Substitutions in a minibinder against a DUF6894 domain-containing protein

The target is a DUF6894 domain-containing protein from Sphingobium sp. ba1.

Target sequence: MPRYHLNLFNSADTYDEDGRDFEDLAAAKEEAIRSSRDLMAEHVKAGEPIDLGHRIEVADDEGKVLATIDFRELITITDSKAAAA

Starting binder sequence: SEEIKEAVRDIFRQINEAGDDIEKIEKAANELLKLLKISPLSPAQIEKKEDELKYYLELFKKSGSEEFAKELKKYMGDVLSEIYFFAVIKERQ

A model of the two together, with the target as the first chain:
């Protein structure tokens, strides 16, 4: 199984140094999305802010970035009272 | 890893409840330092985050300022997010 590194970029910036095996890139992206949403849900539960500027980079063993997943892309917030400008 | 995820949740709650209280923020920071030691992060990442957390904590303790409290709590939240994210990923392997 190919190995991918799911690197989370926030003020702490932690690289997934060992990497993780996935069937393919789509599977790695799916996990990154799921885990990011789980994390954001925990922020909501705790009353802590969600920073939409955070992102995941999915990279191969050579460090080539194969996909970027921005936190702002993973949630949709609507306001039923907001007027279209 | 449920233990790690629950510890993350607990420290998030401590940060949210602490406001600008120096003693409560320091308590949460010390618990985060303990959690880092058993976290799924690499030894190099653990050391880097411990050093940075201790630095932010000392700045806050010296000043007591609301601005340093905000900076420290933001950094703590980001470290907790890293620990949680990698704990979730590790479970799925």
């Amino acid at each position: 199984m190919p190995r991918y590194h799911l690197n989370l970029f926030n003020s702490a910036d932690t690289y997934d140094e060992d990497g993780r095996d996935f069937e393919d890139l789509a599977a790695a992206k799916e996990e990154a999305i799921r885990s990011s949403r789980d994390l954001m849900a925990e922020h909501v539960k705790a009353g802590e802010p969600i920073d939409l500027g955070h992102r995941i980079e999915v990279a191969d063993d050579e460090g080539k970035v194969l996909a970027t997943i921005d936190f702002r892309e993973l949630i949709t917030i609507t306001d039923s009272k907001a007027a279209a400008a | 890893s449920e233990e790690i995820k629950e510890a993350v949740r607990d420290i998030f709650r401590q940060i949210n409840e602490a406001g600008d209280d120096i003693e409560k923020i320091e308590k949460a920071a010390n618990e985060l330092l303990k959690l880092l030691k058993i976290s799924p992060l690499s030894p190099a990442q653990i050391e880097k985050k411990e050093d940075e957390l201790k630095y932010y904590l000392e700045l806050f303790k010296k000043s007591g300022s609301e601005e340093f409290a905000k900076e420290l709590k933001k950094y703590m939240g980001d470290v907790l997010s890293e620990i949680y994210f990698f704990a979730v990923i590790k479970e799925r392997q």

Every structure and outcome described here is a computed prediction, with no binding measurement behind it.

The first design makes three substitutions in the binder: A44R, K49H and S81D. A44 has no lasting contact with the target, K49 hydrogen bonds to target T14 and the backbone of A12, and S81 rests on target L39 while hydrogen bonding to H43. The design scores above the starting sequence and becomes the incumbent, the best so far, on which further substitutions are made. R44 forms a salt bridge with target E17, H49 lies against A12 and keeps the bond to T14, and D81 retains the serine's partners. The new charge pair is a plausible contributor, but the three effects cannot be separated.

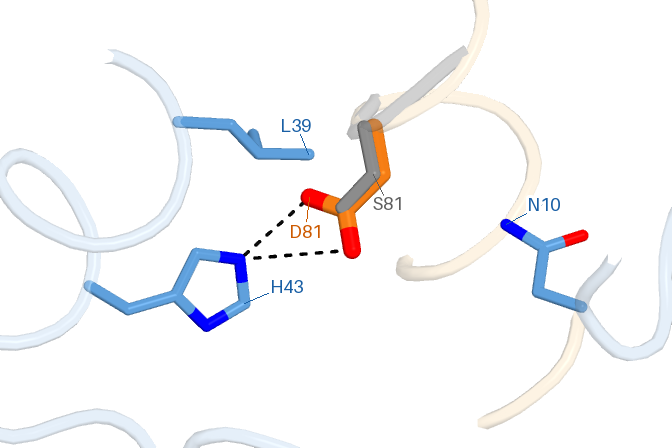
S81D with target N10, L39 and H43, showing the old side chain in gray, the new one in orange and the target's residues in blue. The close-ups each come from a single predicted structure, whose polar contacts are dashed; the description keeps to bonds found in a majority of the models.

The next design combines K74E, F86N and K90R, all in the binder's fourth helix. K74 forms a salt bridge with target D51, F86 packs against target T14 and D16, and K90 only grazes target R20. It scores about level with the incumbent, which stays. E74 has no stable partner and N86 makes little contact, while R90 pairs with target D16. Gains and losses may be cancelling.

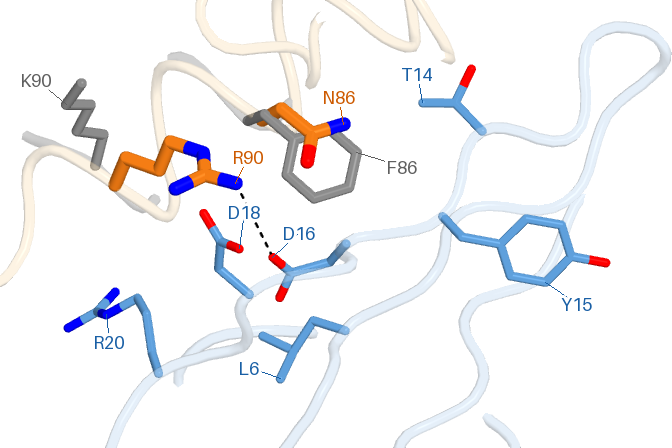
F86N and K90R with target L6, T14, Y15, D16, D18 and R20.

H49N replaces the histidine in the binder's third helix that sits against target A12 and hydrogen bonds to T14. This design scores below the incumbent. Asparagine only brushes those two residues, and nearby binder K48 loses its bond to the backbone of target D13. Although asparagine can form hydrogen bonds, it seems to lack the reach and flat surface with which histidine meets this loop.

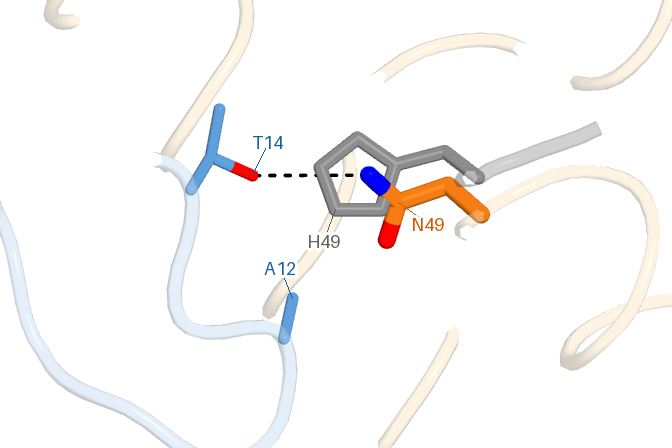
H49N with target A12 and T14.

V79K puts a long, charged side chain in place of a fourth-helix valine that has only glancing contact with target A12. The result falls below the incumbent. K79 skims target A12 and T14 without finding an acidic partner, and binder L41 and Q45 stop packing on T14. The lysine may disturb its neighbours while offering nothing in return.

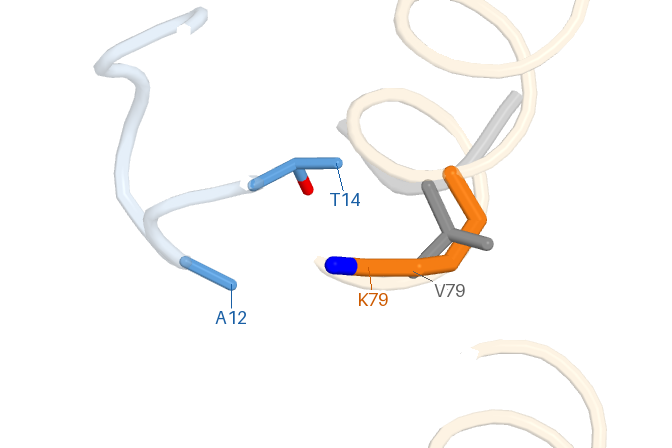
V79K with target A12 and T14.

E82H changes a fourth-helix glutamate that lies against target L8, N10 and T14 and hydrogen bonds to the T14 backbone. It scores below the incumbent. The histidine keeps that packing, adds target A12 and bonds to N10, but the backbone bond to T14 is gone, as is the bond from binder Q45 to the backbone of target Y15. A rigid ring may fit the polar groups of this loop poorly, even though it touches more of the loop.

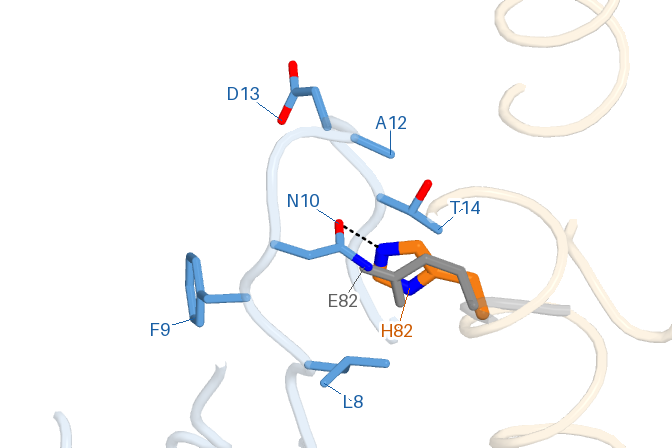
E82H with target L8, F9, N10, A12, D13 and T14.

L41Y, V79Y and Y84N come together in the following design. Binder L41, in a loop, rests on target T14, and V79 grazes A12. Y84 lies across D38, L39 and E42 of a target helix, hydrogen bonding to both acids. The design scores far below the incumbent. Y41 still meets T14 and Y79 now packs on A12, but N84 reaches only L39. Lost coverage of the helix is a likely cost, though crowding by the new tyrosines could also contribute.

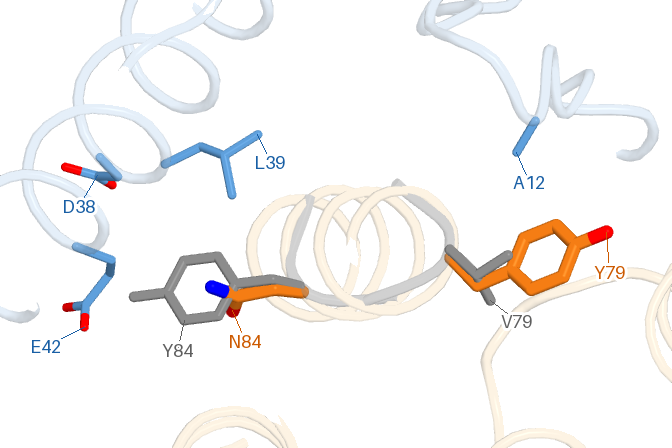
Y84N and V79Y with target A12, D38, L39 and E42.

Another design carries H49T, K74H and F85L. H49 engages target A12 and T14, K74 pairs with target D51, and F85 sits against target L8 and I56, both on strands, and S35, on a helix. Its score is below the incumbent's. T49 loses steady contact, H74 only approaches target S11 and D51, and L85 keeps the phenylalanine's partners. The loss at position 49 echoes H49N and could account for the drop, although the other substitutions may share in it.

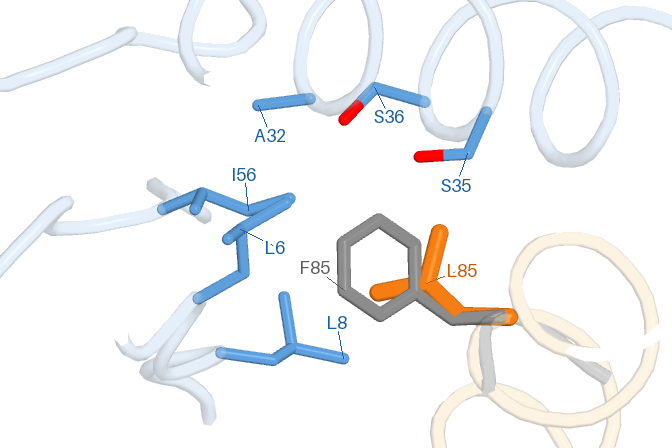
F85L with target L6, L8, A32, S35, S36 and I56.

F12W, K74E and Y84S are then tried together. F12, in the binder's first helix, lightly touches target H43, K74 has its salt bridge to D51, and Y84 covers target D38, L39 and E42. This combination lands far below the incumbent. W12 gains packing on target H43 and E48, but E74 merely brushes S11 and S84 hardly reaches L39. K74E has already appeared in a design that held level, so suspicion falls more on the other two, especially the small residue at 84.

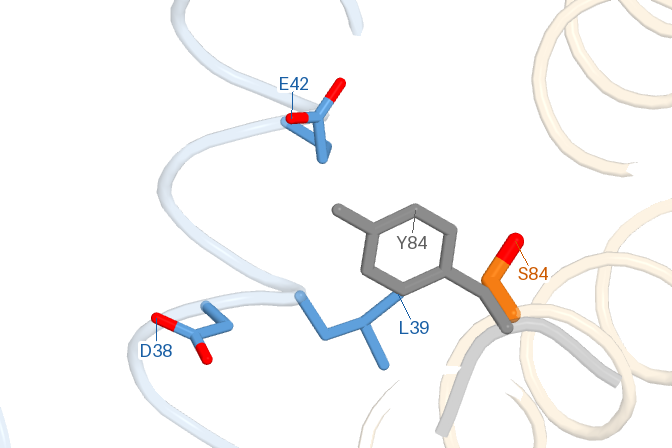
Y84S with target D38, L39 and E42.

K74I, on its own, exchanges the lysine paired with target D51 for a hydrophobic residue. The design scores above the incumbent and takes its place. I74 makes only faint contact with target S11, so the contacts do not explain the gain. A salt bridge seen in a model can evidently be dispensable, perhaps because pairing charges barely repays the cost of taking water away from them.

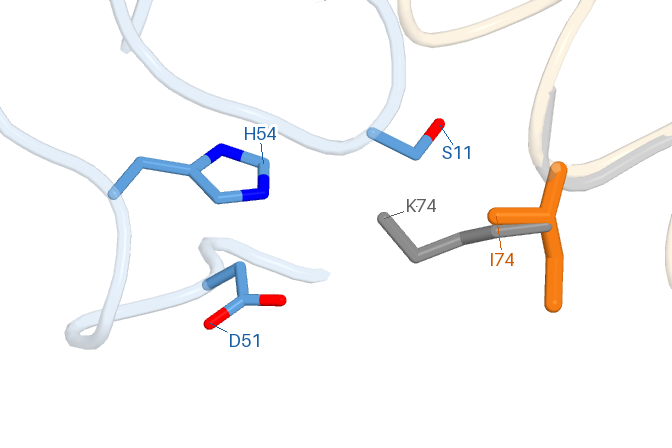
K74I with target S11, D51 and H54.

Q45N shortens a third-helix glutamine that packs on target T14 and Y15 and hydrogen bonds to the Y15 backbone. The score is essentially unchanged, and the incumbent remains. N45 gives up the packing on Y15 but keeps both the backbone bond and the contact with T14. Either amide appears able to do the useful work here.

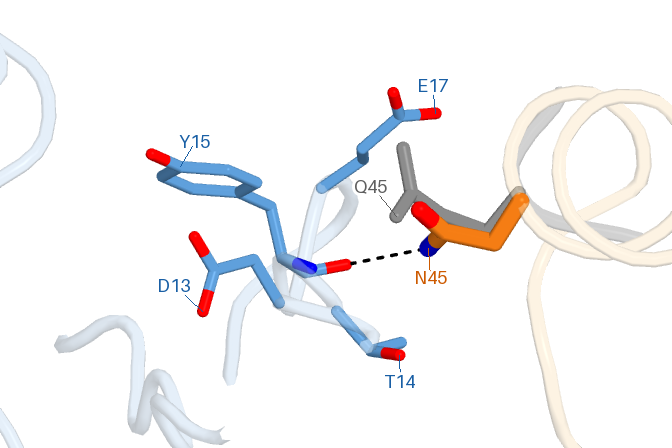
Q45N with target D13, T14, Y15 and E17.

The next design joins R44Q, Q45D and F85L. R44 forms the salt bridge to target E17, Q45 engages target T14 and Y15, and F85 lies against target L8, S35 and I56. It scores below the incumbent. Q44 scarcely reaches E17, and binder S42 also loses its bond to that glutamate. D45 keeps the Y15 backbone bond but brings negative charge to an already acidic loop, while L85 no longer packs on S35. Any of these could be responsible.

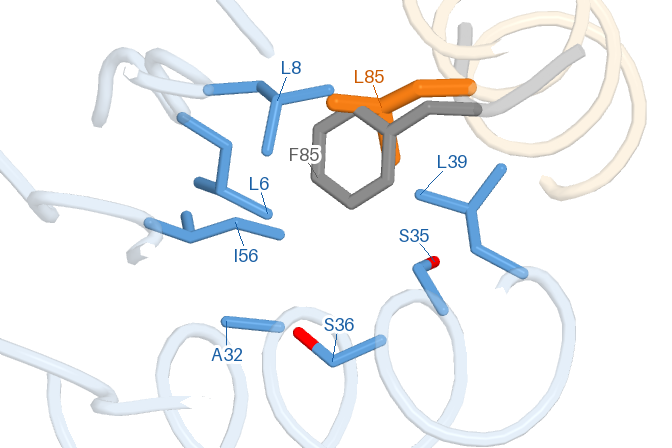
F85L with target L6, L8, A32, S35, S36, L39 and I56.

F86T replaces the binder ring that lies over target T14 and D16 with a small, polar side chain. The design comes in below the incumbent. T86 makes no lasting contact with the target, and binder I89 stops packing on target R20. Threonine probably leaves this patch uncovered, and its branching next to the backbone is also less suited to a helix. Asparagine was tolerated here, but only alongside other substitutions, including an arginine that reached D16.

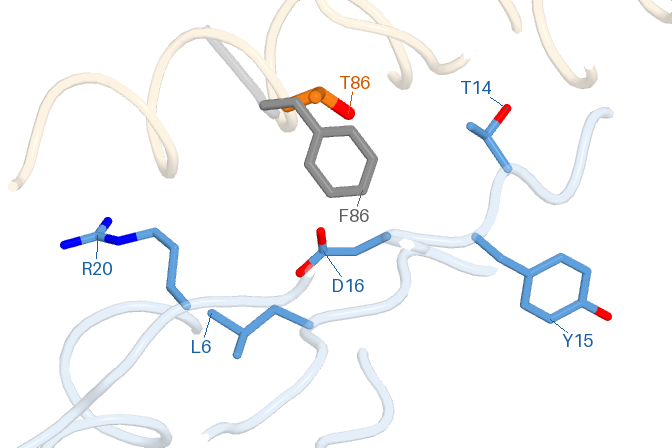
F86T with target L6, T14, Y15, D16 and R20.

E82N alters the glutamate that packs on target L8, N10 and T14 and bonds to the T14 backbone. This design scores above the incumbent and succeeds it. N82 stays against L8 and T14 and hydrogen bonds to N10, T14 and the backbone of A12, while binder F85 gains contact with target S36. A compact amide can both donate and accept hydrogen bonds, and it removes a negative charge near target D13. Since histidine fared poorly here, size and bonding geometry probably matter as well as charge.

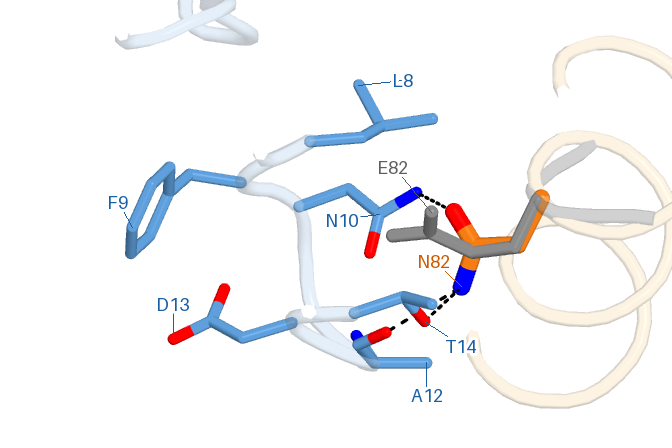
E82N with target L8, F9, N10, A12, D13 and T14.

Y84F removes the hydroxyl from the binder tyrosine, which at this stage packs on target L39 and E42 and hydrogen bonds to E42. It scores on a par with the incumbent and is not kept. F84 lies across target D38, L39 and E42 with no hydrogen bond. This suggests that the ring matters more than the hydroxyl, in keeping with the poor showing of the designs containing asparagine or serine here.

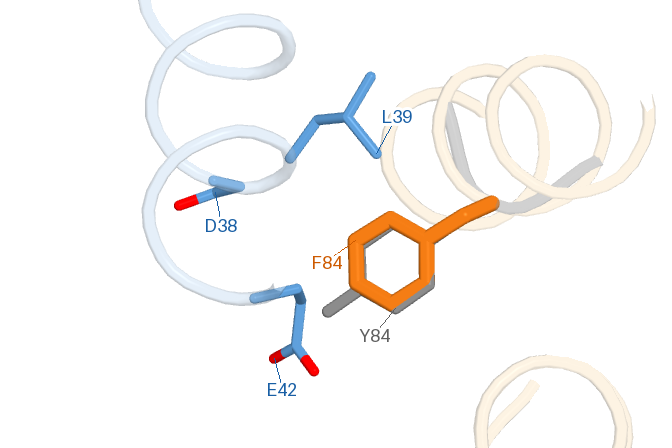
Y84F with target D38, L39 and E42.

F12Y adds a hydroxyl to the first-helix phenylalanine, which now rests on target E48. The design neither gains nor loses appreciably, so the incumbent stands. Y12 makes only light contact with target L39, H43 and E48. The partners of this position shift from model to model, which suggests a loosely held edge of the interface.

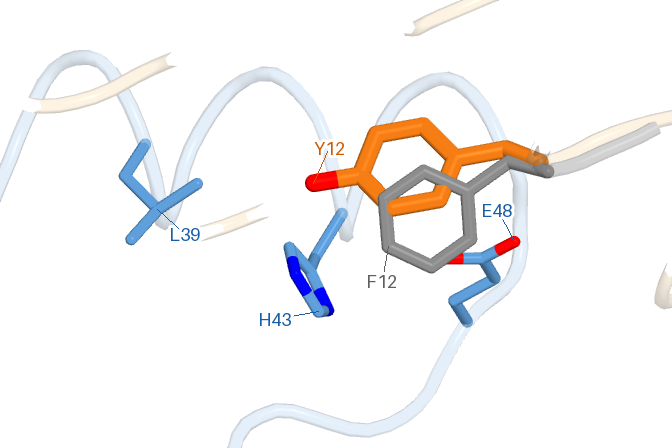
F12Y with target L39, H43 and E48.

F12W, D78R and V79F enlarge three binder side chains at once. F12 touches target E48 and V79 grazes A12. D78, in the fourth helix, packs on target N10, bonds to it through its own backbone, and hydrogen bonds to both the side chain and backbone of S11. The design scores far below the incumbent. W12 settles on target L39, E42 and H43, and F79 on A12. R78 still bonds to N10 and packs on S11 and A12, but the hydrogen bonds to S11 disappear. That loss may outweigh the added packing, though no one substitution can be blamed from this design.

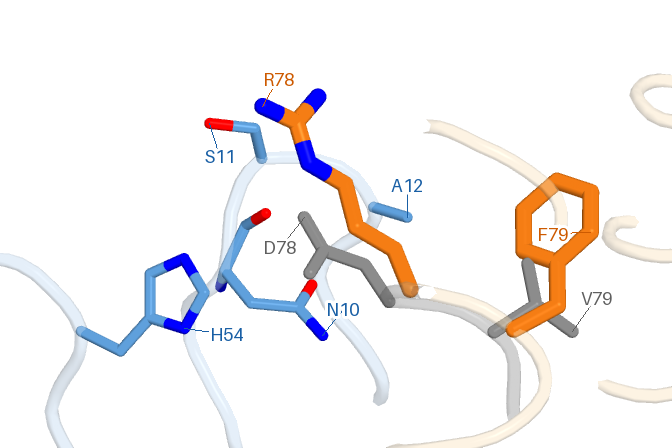
D78R and V79F with target N10, S11, A12 and H54.

F86Y adds a hydroxyl to the binder ring over target T14 and D16. Its score roughly matches that of the incumbent, which is retained. Y86 keeps the packing and adds hydrogen bonds to the backbones of target L6 and T14. These bring no clear predicted benefit, possibly because they only replace bonds to water.

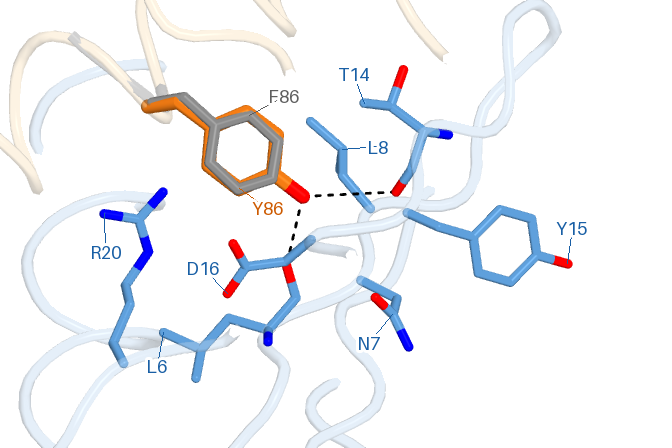
F86Y with target L6, N7, L8, T14, Y15, D16 and R20.

D78I changes only the aspartate that hydrogen bonds to target N10 and S11. The result is far below the incumbent. Isoleucine packs on target S11 and A12 but makes none of those bonds. With this position isolated, the likely lesson is that the loop needs a short polar partner and that hydrophobic contact cannot stand in for one, which also fits the design containing D78R.

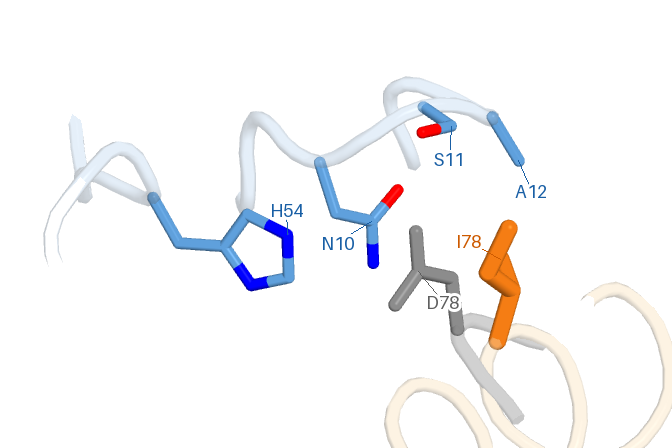
D78I with target N10, S11, A12 and H54.

F86V puts a small hydrophobic residue in place of the binder phenylalanine on target T14 and D16. This design scores far below the incumbent. V86 only just reaches T14, and binder L41 and R44 lose their packing on target T14 and E17. Like threonine, valine is short and branched next to the backbone, so it probably cannot cover the surface that either aromatic ring does. The contacts do not show why it fares worse than threonine.

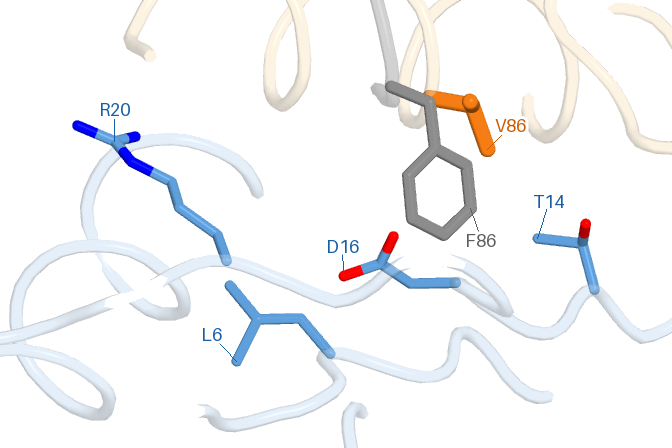
F86V with target L6, T14, D16 and R20.

The best design overall carries A44R, K49H, K74I, S81D and E82N. It scores far above the starting sequence, and its interface is predicted with confidence.

Final binder sequence: SEEIKEAVRDIFRQINEAGDDIEKIEKAANELLKLLKISPLSPRQIEKHEDELKYYLELFKKSGSEEFAKELKIYMGDVLDNIYFFAVIKERQ

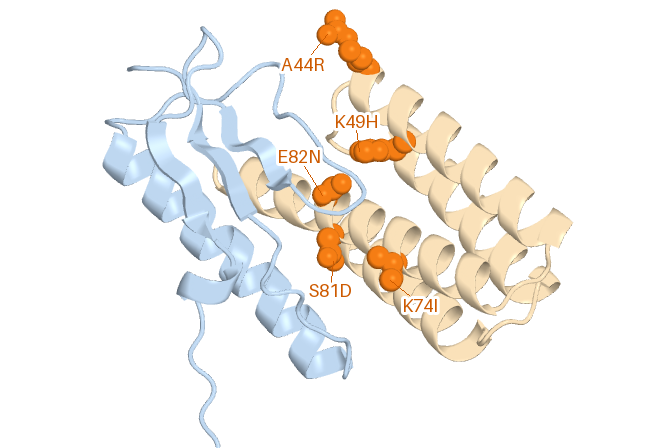
The whole final complex, with the target in pale blue, the binder in pale orange and the side chains that differ from the start as orange spheres.

The predictions favor a binder that meets the target loop from N10 to E17 with well-fitted polar side chains. The clearest cases are aspartate at binder position 78 for target N10 and S11, asparagine at 82 for N10, A12 and T14, and histidine at 49 for A12 and T14. Either amide serves at 45. Arginine at 44, paired with target E17, and aspartate at 81, bonded to target H43, belong to the best design, though neither was tested alone.

Around these polar contacts, the models favor aromatic rings: phenylalanine or tyrosine at binder position 86 over target T14 and D16, and either one at 84 over L39 and E42. Phenylalanine at 85, against target L8, S35 and I56, is the safer choice, although leucine was tried only in combinations. Isoleucine is preferred to lysine at 74, despite the lost salt bridge.

The predictions argue against isoleucine at binder position 78, histidine at 82, asparagine at 49, lysine at 79 and short branched residues at 86. With less certainty, because the substitutions came in groups, they also disfavor small residues at 84, arginine at 78, aromatic rings at 79 and tryptophan at 12.